# Side-chain swaps in a minibinder for signal peptidase I

The target is signal peptidase I from Candidatus Wildermuthbacteria, possibly just one domain of it.

Target sequence: MFSYFLVKEQSMEPFCREGDFVVINRMSYLFSRPKVGQLVVLKDPRDPSRHIIKRIVALKDSFVWVEGDNKERSTDSRDFGWVSVKALLGQAKVVKRPSR

Starting binder sequence: MNYFDLMNPDNRFLMGGIIQALYDAVEYKKSGDREGFERALDFIEQAVWELLENRGYSEREIERFVDRYMRELERMWDSDEDDEEYIERVLREL

Modelled complex:
Amino acid sequence: MFSYFLVKEQSMEPFCREGDFVVINRMSYLFSRPKVGQLVVLKDPRDPSRHIIKRIVALKDSFVWVEGDNKERSTDSRDFGWVSVKALLGQAKVVKRPSR
Amino acid sequence: MNYFDLMNPDNRFLMGGIIQALYDAVEYKKSGDREGFERALDFIEQAVWELLENRGYSEREIERFVDRYMRELERMWDSDEDDEEYIERVLREL
Repeated sequence: MFSYFLVKEQSMEPFCREGDFVVINRMSYLFSRPKVGQLVVLKDPRDPSRHIIKRIVALKDSFVWVEGDNKERSTDSRDFGWVSVKALLGQAKVVKRPSR
Repeated sequence: MNYFDLMNPDNRFLMGGIIQALYDAVEYKKSGDREGFERALDFIEQAVWELLENRGYSEREIERFVDRYMRELERMWDSDEDDEEYIERVLREL
């Protein structure tokens, strides 16, 4: 149902950073539709062995347009186009790192 | 699940992640994977901290609870306690 992993990329800075944890709900889109503004994890269309974190910025039929919040360091739909909703692993939540 | 958690959707994610990480920690213990075990505990520490912040506890209260809670979870590595009973017991504290 839920999975967690470390962020290993910079495409969502400053919202989340490399070394933050993210939790995904793998059941997110079984009975609900994606919405603009949701944070999602998906398989990298260029390297399916990798998972990437992006934000939904547009919807079209059964497709989503995703972009990283760090526009200068994000490879996203601006590069690979629309992504099928079926390629989304789930809605994600970044765990806030406590101050030390 | 605390009823205040029903009022904060992020807490559903946090609790779901914590439960999964506890089961993963048990599996890492059984397989001798210390790195995996410590990674699971690191996630739990951060997730429990945010969970308690969302419930309105002060930083001081959270620090005290998390320090004790994580000390208990570190003992899992050397524990002979039944895994299901252990997970249920530590989840009841949340």

All structures and outcomes here are computed predictions, and none has been tested by experiment.

## 1. R12Q

Q: Binder R12, in helix 2, only grazes target F2. If the reference (the best design so far, here the starting one) acquires R12Q, which way does predicted binding move?

A: Probably nowhere. Glutamine grazes F2 too, so arginine's charge and length seem to add little. The reference keeps R12.

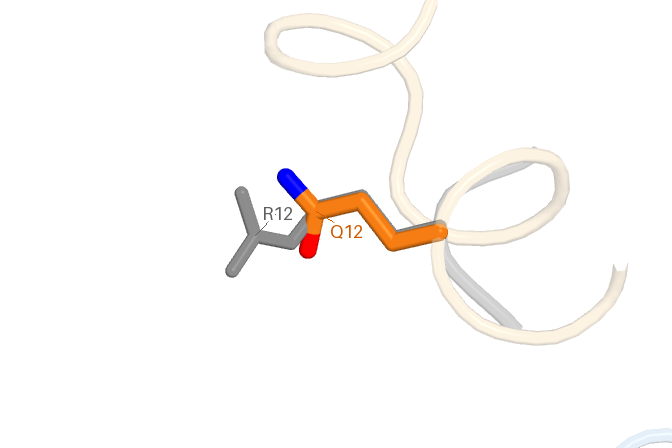
R12Q, with the old side chain gray and the new one orange; target residues are blue in close-ups, but none is near enough to draw here. Here and below, any dashes link polar atoms that lie close in one sampled model; the description keeps to bonds found in a majority of the models.

## 2. A21G

Q: Binder A21, in helix 2, rests against target Y4. Should A21G be considered a predicted downgrade?

A: No, essentially a lateral move. Glycine only brushes Y4, while binder Q20 settles against target F2, perhaps offsetting the lost methyl group. The reference is unchanged.

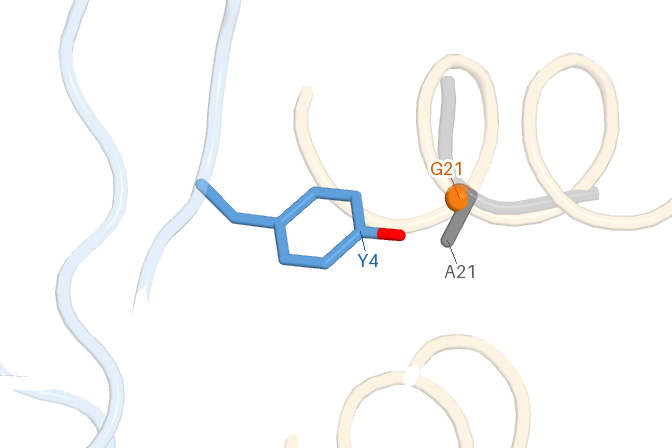
A21G beside target Y4.

## 3. A47L

Q: Binder A47, in helix 3, lightly touches target V95. How does A47L stack up against the reference on predicted binding?

A: Far behind it, with no reliable placement on the target. Leucine would ordinarily suit a hydrophobic neighbor like valine, so it probably just lacks room. Alanine stays.

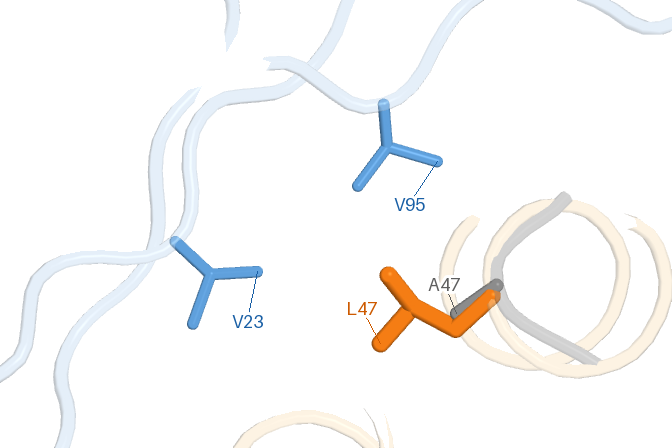
A47L with target V23 and V95.

## 4. Y28K

Q: Binder Y28, in helix 2, skims target Y4. Rank Y28K against the reference: which is predicted to bind more strongly?

A: Neither; they look equivalent. Lysine makes no lasting target contact, and binder D24 now leans on Y4. The ring at 28 appears dispensable, though the swap is not adopted.

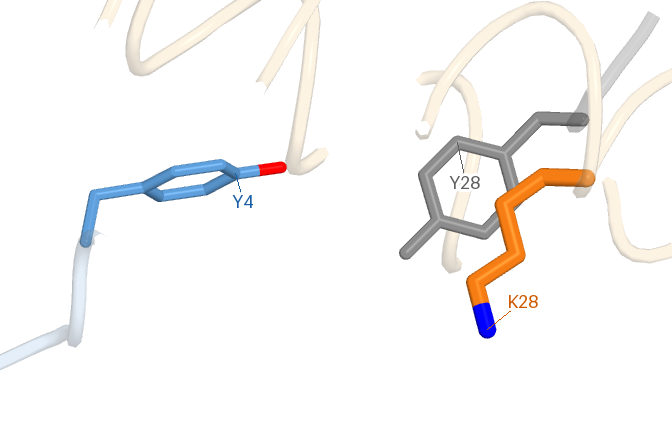
Y28K near target Y4.

## 5. D24Y

Q: Binder D24, in helix 2, hydrogen-bonds to target Y4. Should D24Y be avoided?

A: Yes, predicted binding drops sharply, and the binder's position becomes uncertain. A short carboxylate is a good partner for a tyrosine hydroxyl. A bulky ring may both break that bond and crowd the site, so D24 remains.

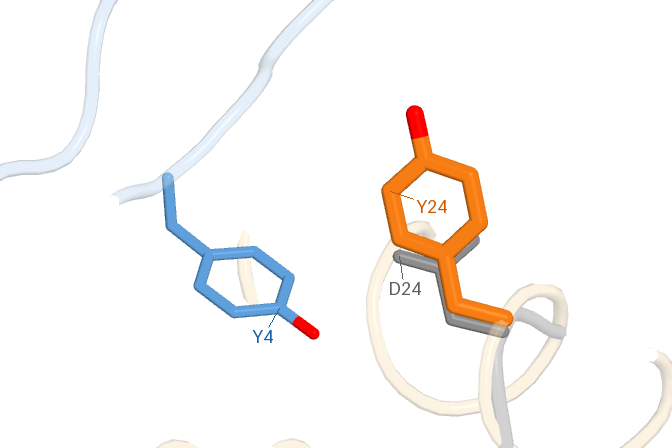
D24Y and target Y4.

## 6. Q20E

Q: Binder Q20, in helix 2, brushes target F2 and Y4. Does Q20E strengthen the binder's modelled hold?

A: No, it stays roughly where it is. Glutamate lies against Y4, as does binder D24. The new side chain is about the same size and forms no salt bridge, which may explain the indifference. Q20 is retained.

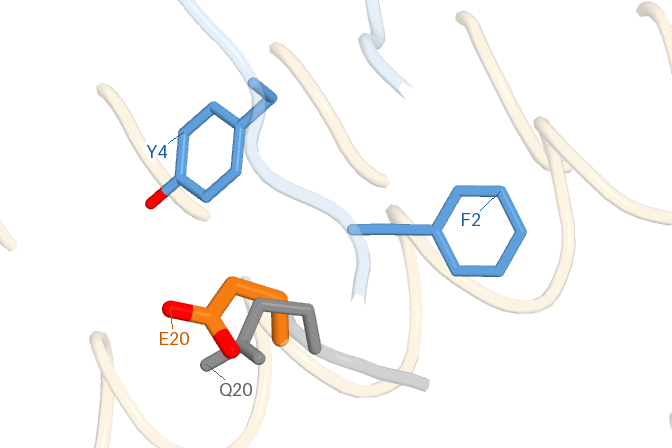
Q20E with target F2 and Y4.

## 7. A21R

Q: Suppose the reference acquires A21R, replacing the binder methyl group that meets target Y4. Which direction does predicted binding take?

A: Steeply downward, most likely. No dependable complex emerges. Since glycine is tolerated here, the likely trouble is fitting a long, charged side chain into a tight space. The swap is discarded.

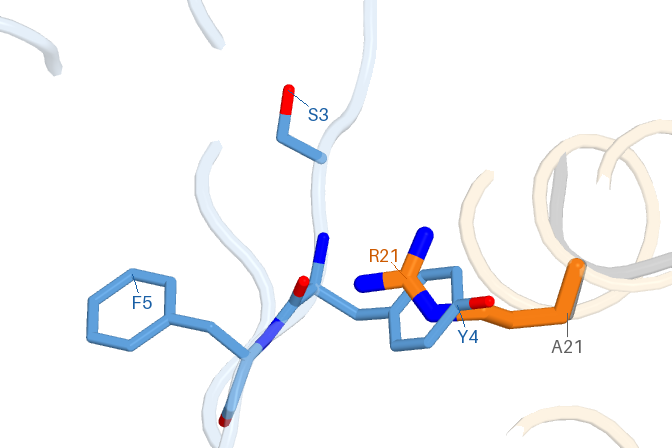
A21R laid onto the earlier design's pose, with target S3, Y4 and F5.

## 8. A21V

Q: A21V puts a branched hydrophobic side chain where the binder's alanine meets target Y4. Is it a predicted downgrade?

A: Yes, a large one, leaving the binding arrangement unresolved. Valine is uncharged, so size looks like the problem it shares with arginine; its branching also suits helices poorly. The reference keeps alanine.

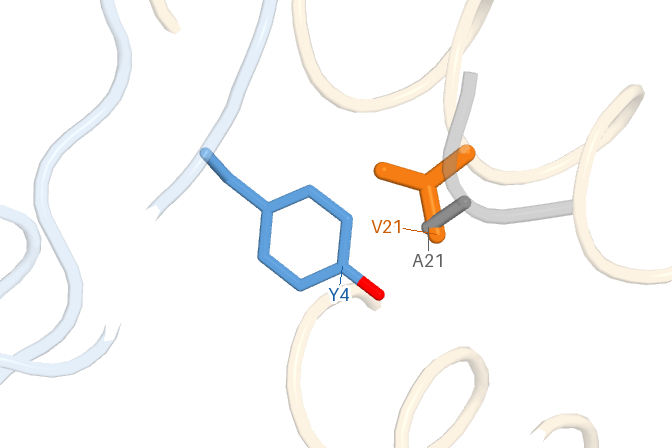
A21V next to target Y4.

## 9. G16V

Q: Binder G16, in helix 2, makes slight contact with target F2. How does G16V compare with the reference on computed binding?

A: Far behind, without a trustworthy docked structure. Having no side chain may be what lets the helix approach F2, and valine could hold the surfaces apart. G16 stays.

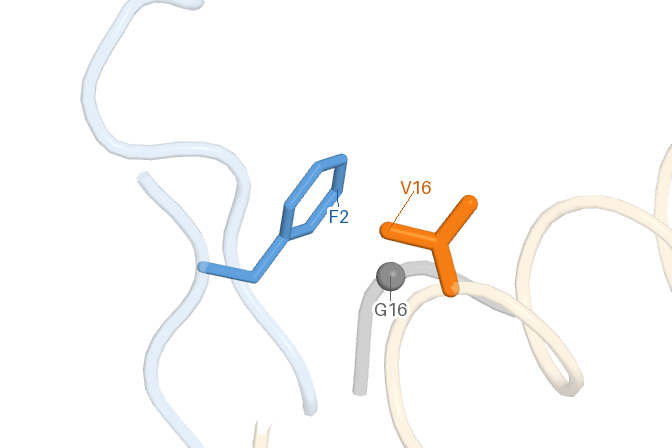
G16V beside target F2.

## 10. D10I

Q: Binder D10, in helix 2, lies against target K93 and forms a salt bridge with it. Which is predicted to bind more strongly, D10I or the reference?

A: The reference, which therefore stands. Isoleucine only grazes K93 and cannot pair with its positive charge, so the lost salt bridge is the likely cost.

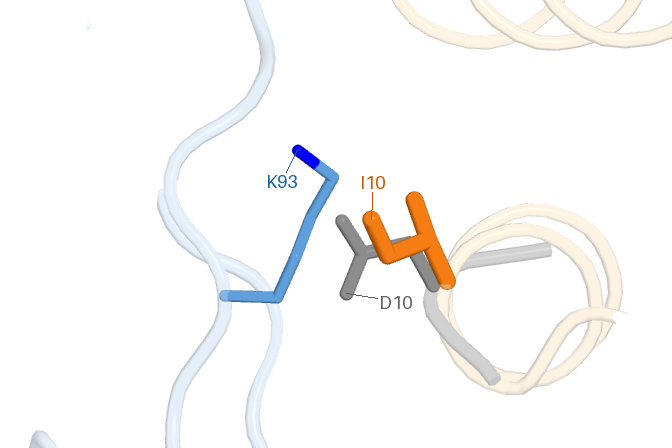
D10I with target K93.

## 11. F43W

Q: Binder F43, in helix 3, nestles among target Y4, F21 and V23. Is F43W a swap to avoid?

A: Yes, predicted binding falls a long way, and no convincing fit is found. Tryptophan is aromatic too, but its larger ring system probably overfills a space that phenylalanine matches. F43 remains.

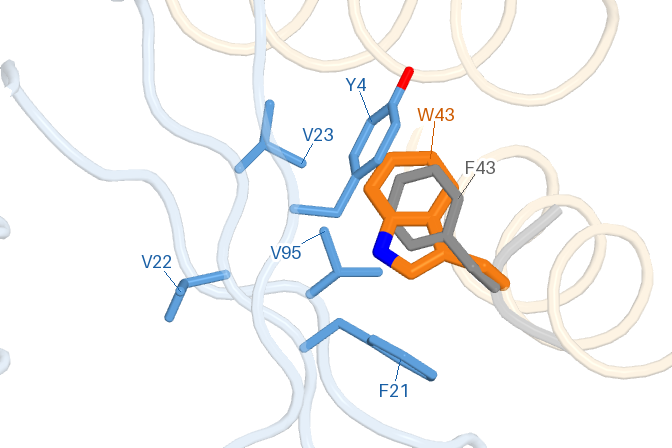
F43W among target Y4, F21, V22, V23 and V95.

## 12. A21K

Q: A21K places a flexible, charged chain where binder A21 touches target Y4. Does it strengthen the predicted hold?

A: No, modelled binding gets much weaker, and the binder has no settled position. Flexibility apparently cannot make up for bulk: every residue tried here that is larger than alanine fares badly. The reference is unchanged.

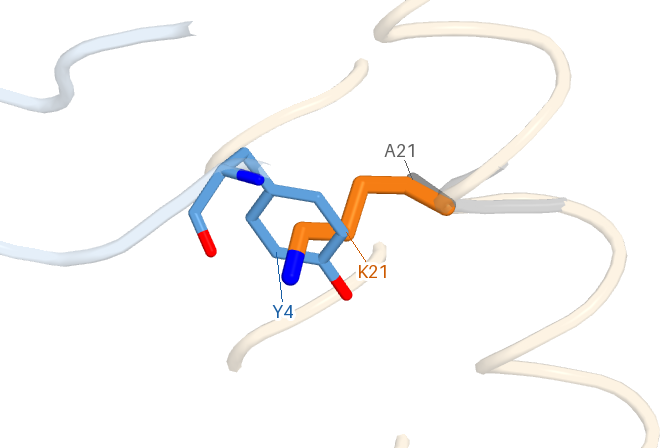
A21K laid onto the earlier design's pose, beside target Y4.

## 13. F13M

Q: Binder F13, in helix 2, contacts target F2, V23, I24, N25, Q91, A92 and K93. If the reference acquires F13M, which way does predicted binding move?

A: Upward, most likely, and this candidate becomes the reference. Methionine keeps F2, V23, I24, N25 and K93 but gives up Q91 and A92. Elsewhere, binder D24 leans on target Y4, binder Q46 meets target R97, and binder D67 forms a salt bridge with target R100. Binder E50 loses its contact and backbone hydrogen bond with target K96.

A flexible hydrophobic chain may fit this patch more comfortably than a rigid ring, letting the binder reseat, though the contacts alone do not establish the cause.

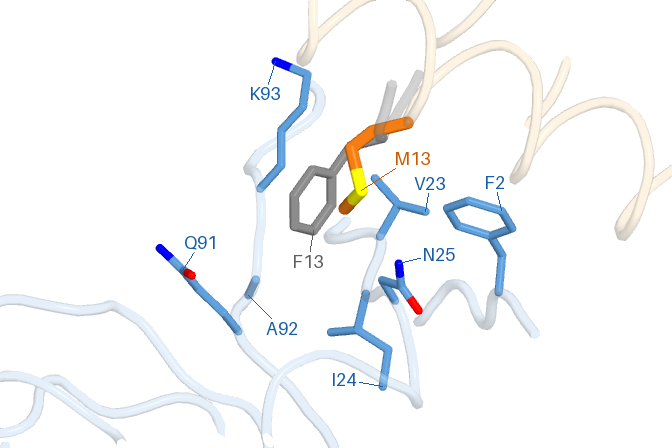
F13M with target F2, V23, I24, N25, Q91, A92 and K93.

## 14. G17L

Q: Binder G17, in helix 2, lightly touches target F2, Y4 and V23. Should G17L count as a predicted downgrade from the reference, which now carries M13?

A: Yes, a severe one, with no credible bound arrangement. Those hydrophobic neighbors would suit leucine chemically, but the helix probably sits too close to admit it. Glycine stays.

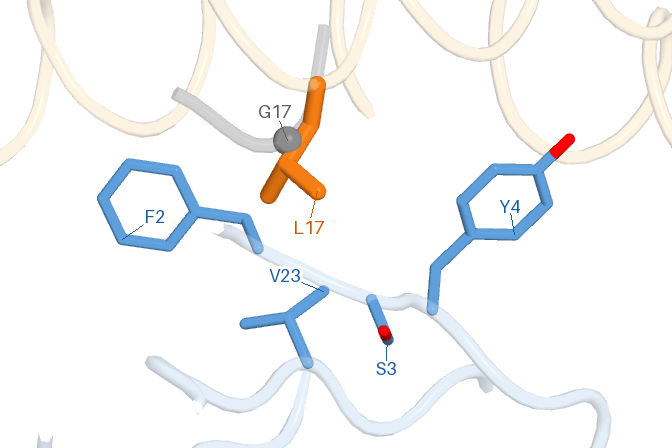
G17L with target F2, S3, Y4 and V23.

## 15. R39Q

Q: Binder R39, in helix 3, rests on target F21. How does R39Q stack up on predicted binding?

A: Roughly level. Glutamine keeps F21 and reaches target L6, while binder E50 regains its contact and backbone hydrogen bond with target K96. However, binder D24 stops leaning on target Y4, and target R100 loses its salt bridge with binder E45 and its contact with binder W49. These changes may cancel out. The reference retains R39.

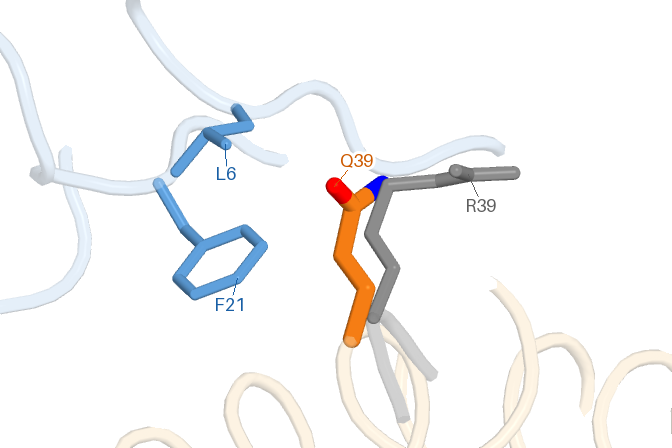
R39Q with target L6 and F21.

## 16. Q46Y

Q: Binder Q46, in helix 3, hydrogen-bonds to the backbone of target G19 and R97 and lies against target F21, R97 and P98. Rank Q46Y against the reference: which is predicted to bind more strongly?

A: The variant appears stronger and becomes the reference. Tyrosine gives up the G19 bond but keeps F21, R97 and P98, adds target K96, and still hydrogen-bonds to R97. Its ring probably offers a broader surface to F21 and the loop at 96–98, while the side chain remains capable of hydrogen bonding.

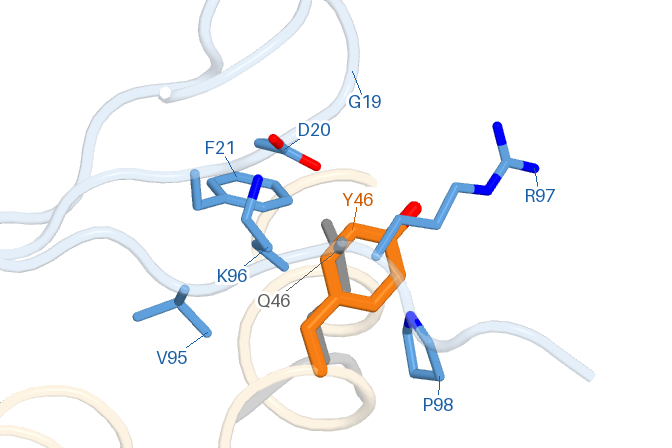
Q46Y with target G19, D20, F21, V95, K96, R97 and P98.

## 17. F43Q

Q: In the reference, now carrying F13M + Q46Y, binder F43 contacts target Y4, F21, V23 and V95. Should F43Q be avoided?

A: Yes, predicted binding drops heavily, and the complex cannot be modelled with confidence. A smaller, polar amide probably fills this hydrophobic patch poorly. Together with the tryptophan result, this suggests that both size and chemistry matter. Phenylalanine stays.

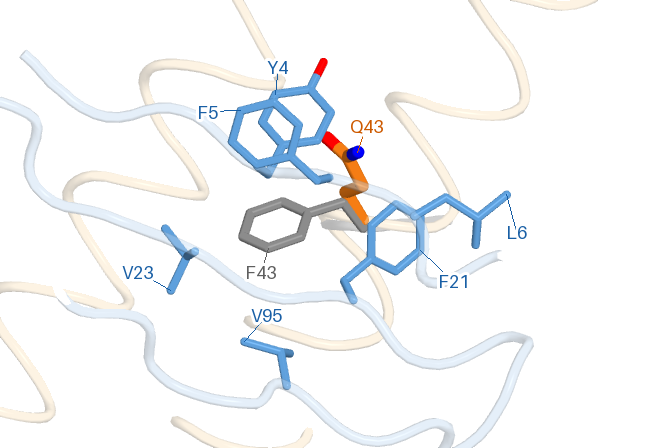
F43Q laid onto the earlier design's pose, with target Y4, F5, L6, F21, V23 and V95.

## 18. V66I

Q: Binder V66, in helix 4, just reaches target R100. Does V66I tighten the predicted hold?

A: No, it stays about the same. Isoleucine has no persistent target contact, so this conservative swap probably lies too near the edge to matter. It is not carried forward.

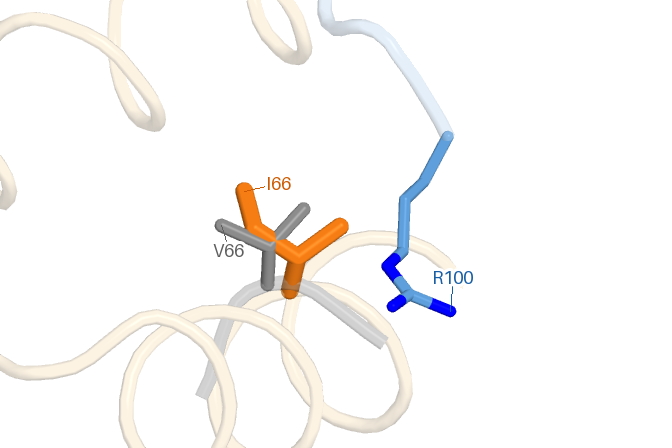
V66I near target R100.

## The final design

The best design overall is F13M + Q46Y. It is predicted to bind far better than the starting design, and its interface is modelled with confidence.

Final binder sequence: MNYFDLMNPDNRMLMGGIIQALYDAVEYKKSGDREGFERALDFIEYAVWELLENRGYSEREIERFVDRYMRELERMWDSDEDDEEYIERVLREL

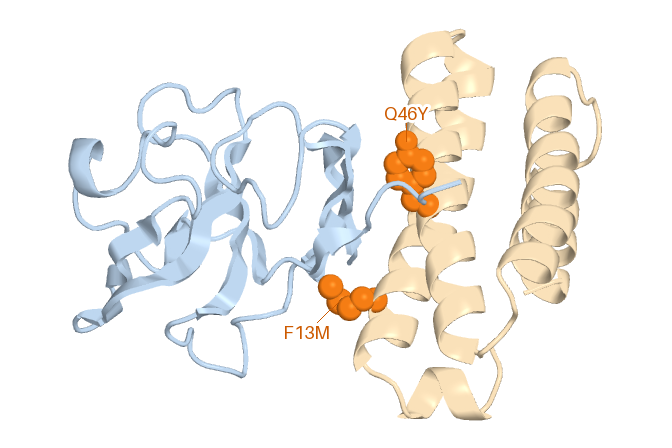
The whole final complex, with the target pale blue, the binder pale orange and the side chains that differ from the start as orange spheres.

## What this target wants from a binder

The predictions favor well-fitted hydrophobic side chains over the target's strands. Binder position 43 wants phenylalanine against target Y4, F21, V23 and V95, rather than tryptophan or glutamine. At binder 13, methionine is preferred to phenylalanine for the patch around target F2, V23 and K93. At binder 46, tyrosine is preferred to glutamine for spanning target F21 and the K96–P98 loop. Binder L14 and W49 add hydrophobic contact in the model, though neither is varied.

The predictions also favor keeping binder D10 for its salt bridge with target K93, and binder D24 for its hydrogen bond with target Y4. Further modelled salt bridges, not tested directly, link binder E50 to target K93 and binder E45 and D67 to target R100. The swaps tried at binder 12, 20, 28, 39 and 66 make little predicted difference.

Above all, the predictions argue against adding bulk where the binder's helices lie close to the target. They favor glycine at binder 16 and 17, alanine or glycine at 21, and alanine at 47. A small residue with only a light contact may be exactly what lets the two surfaces meet.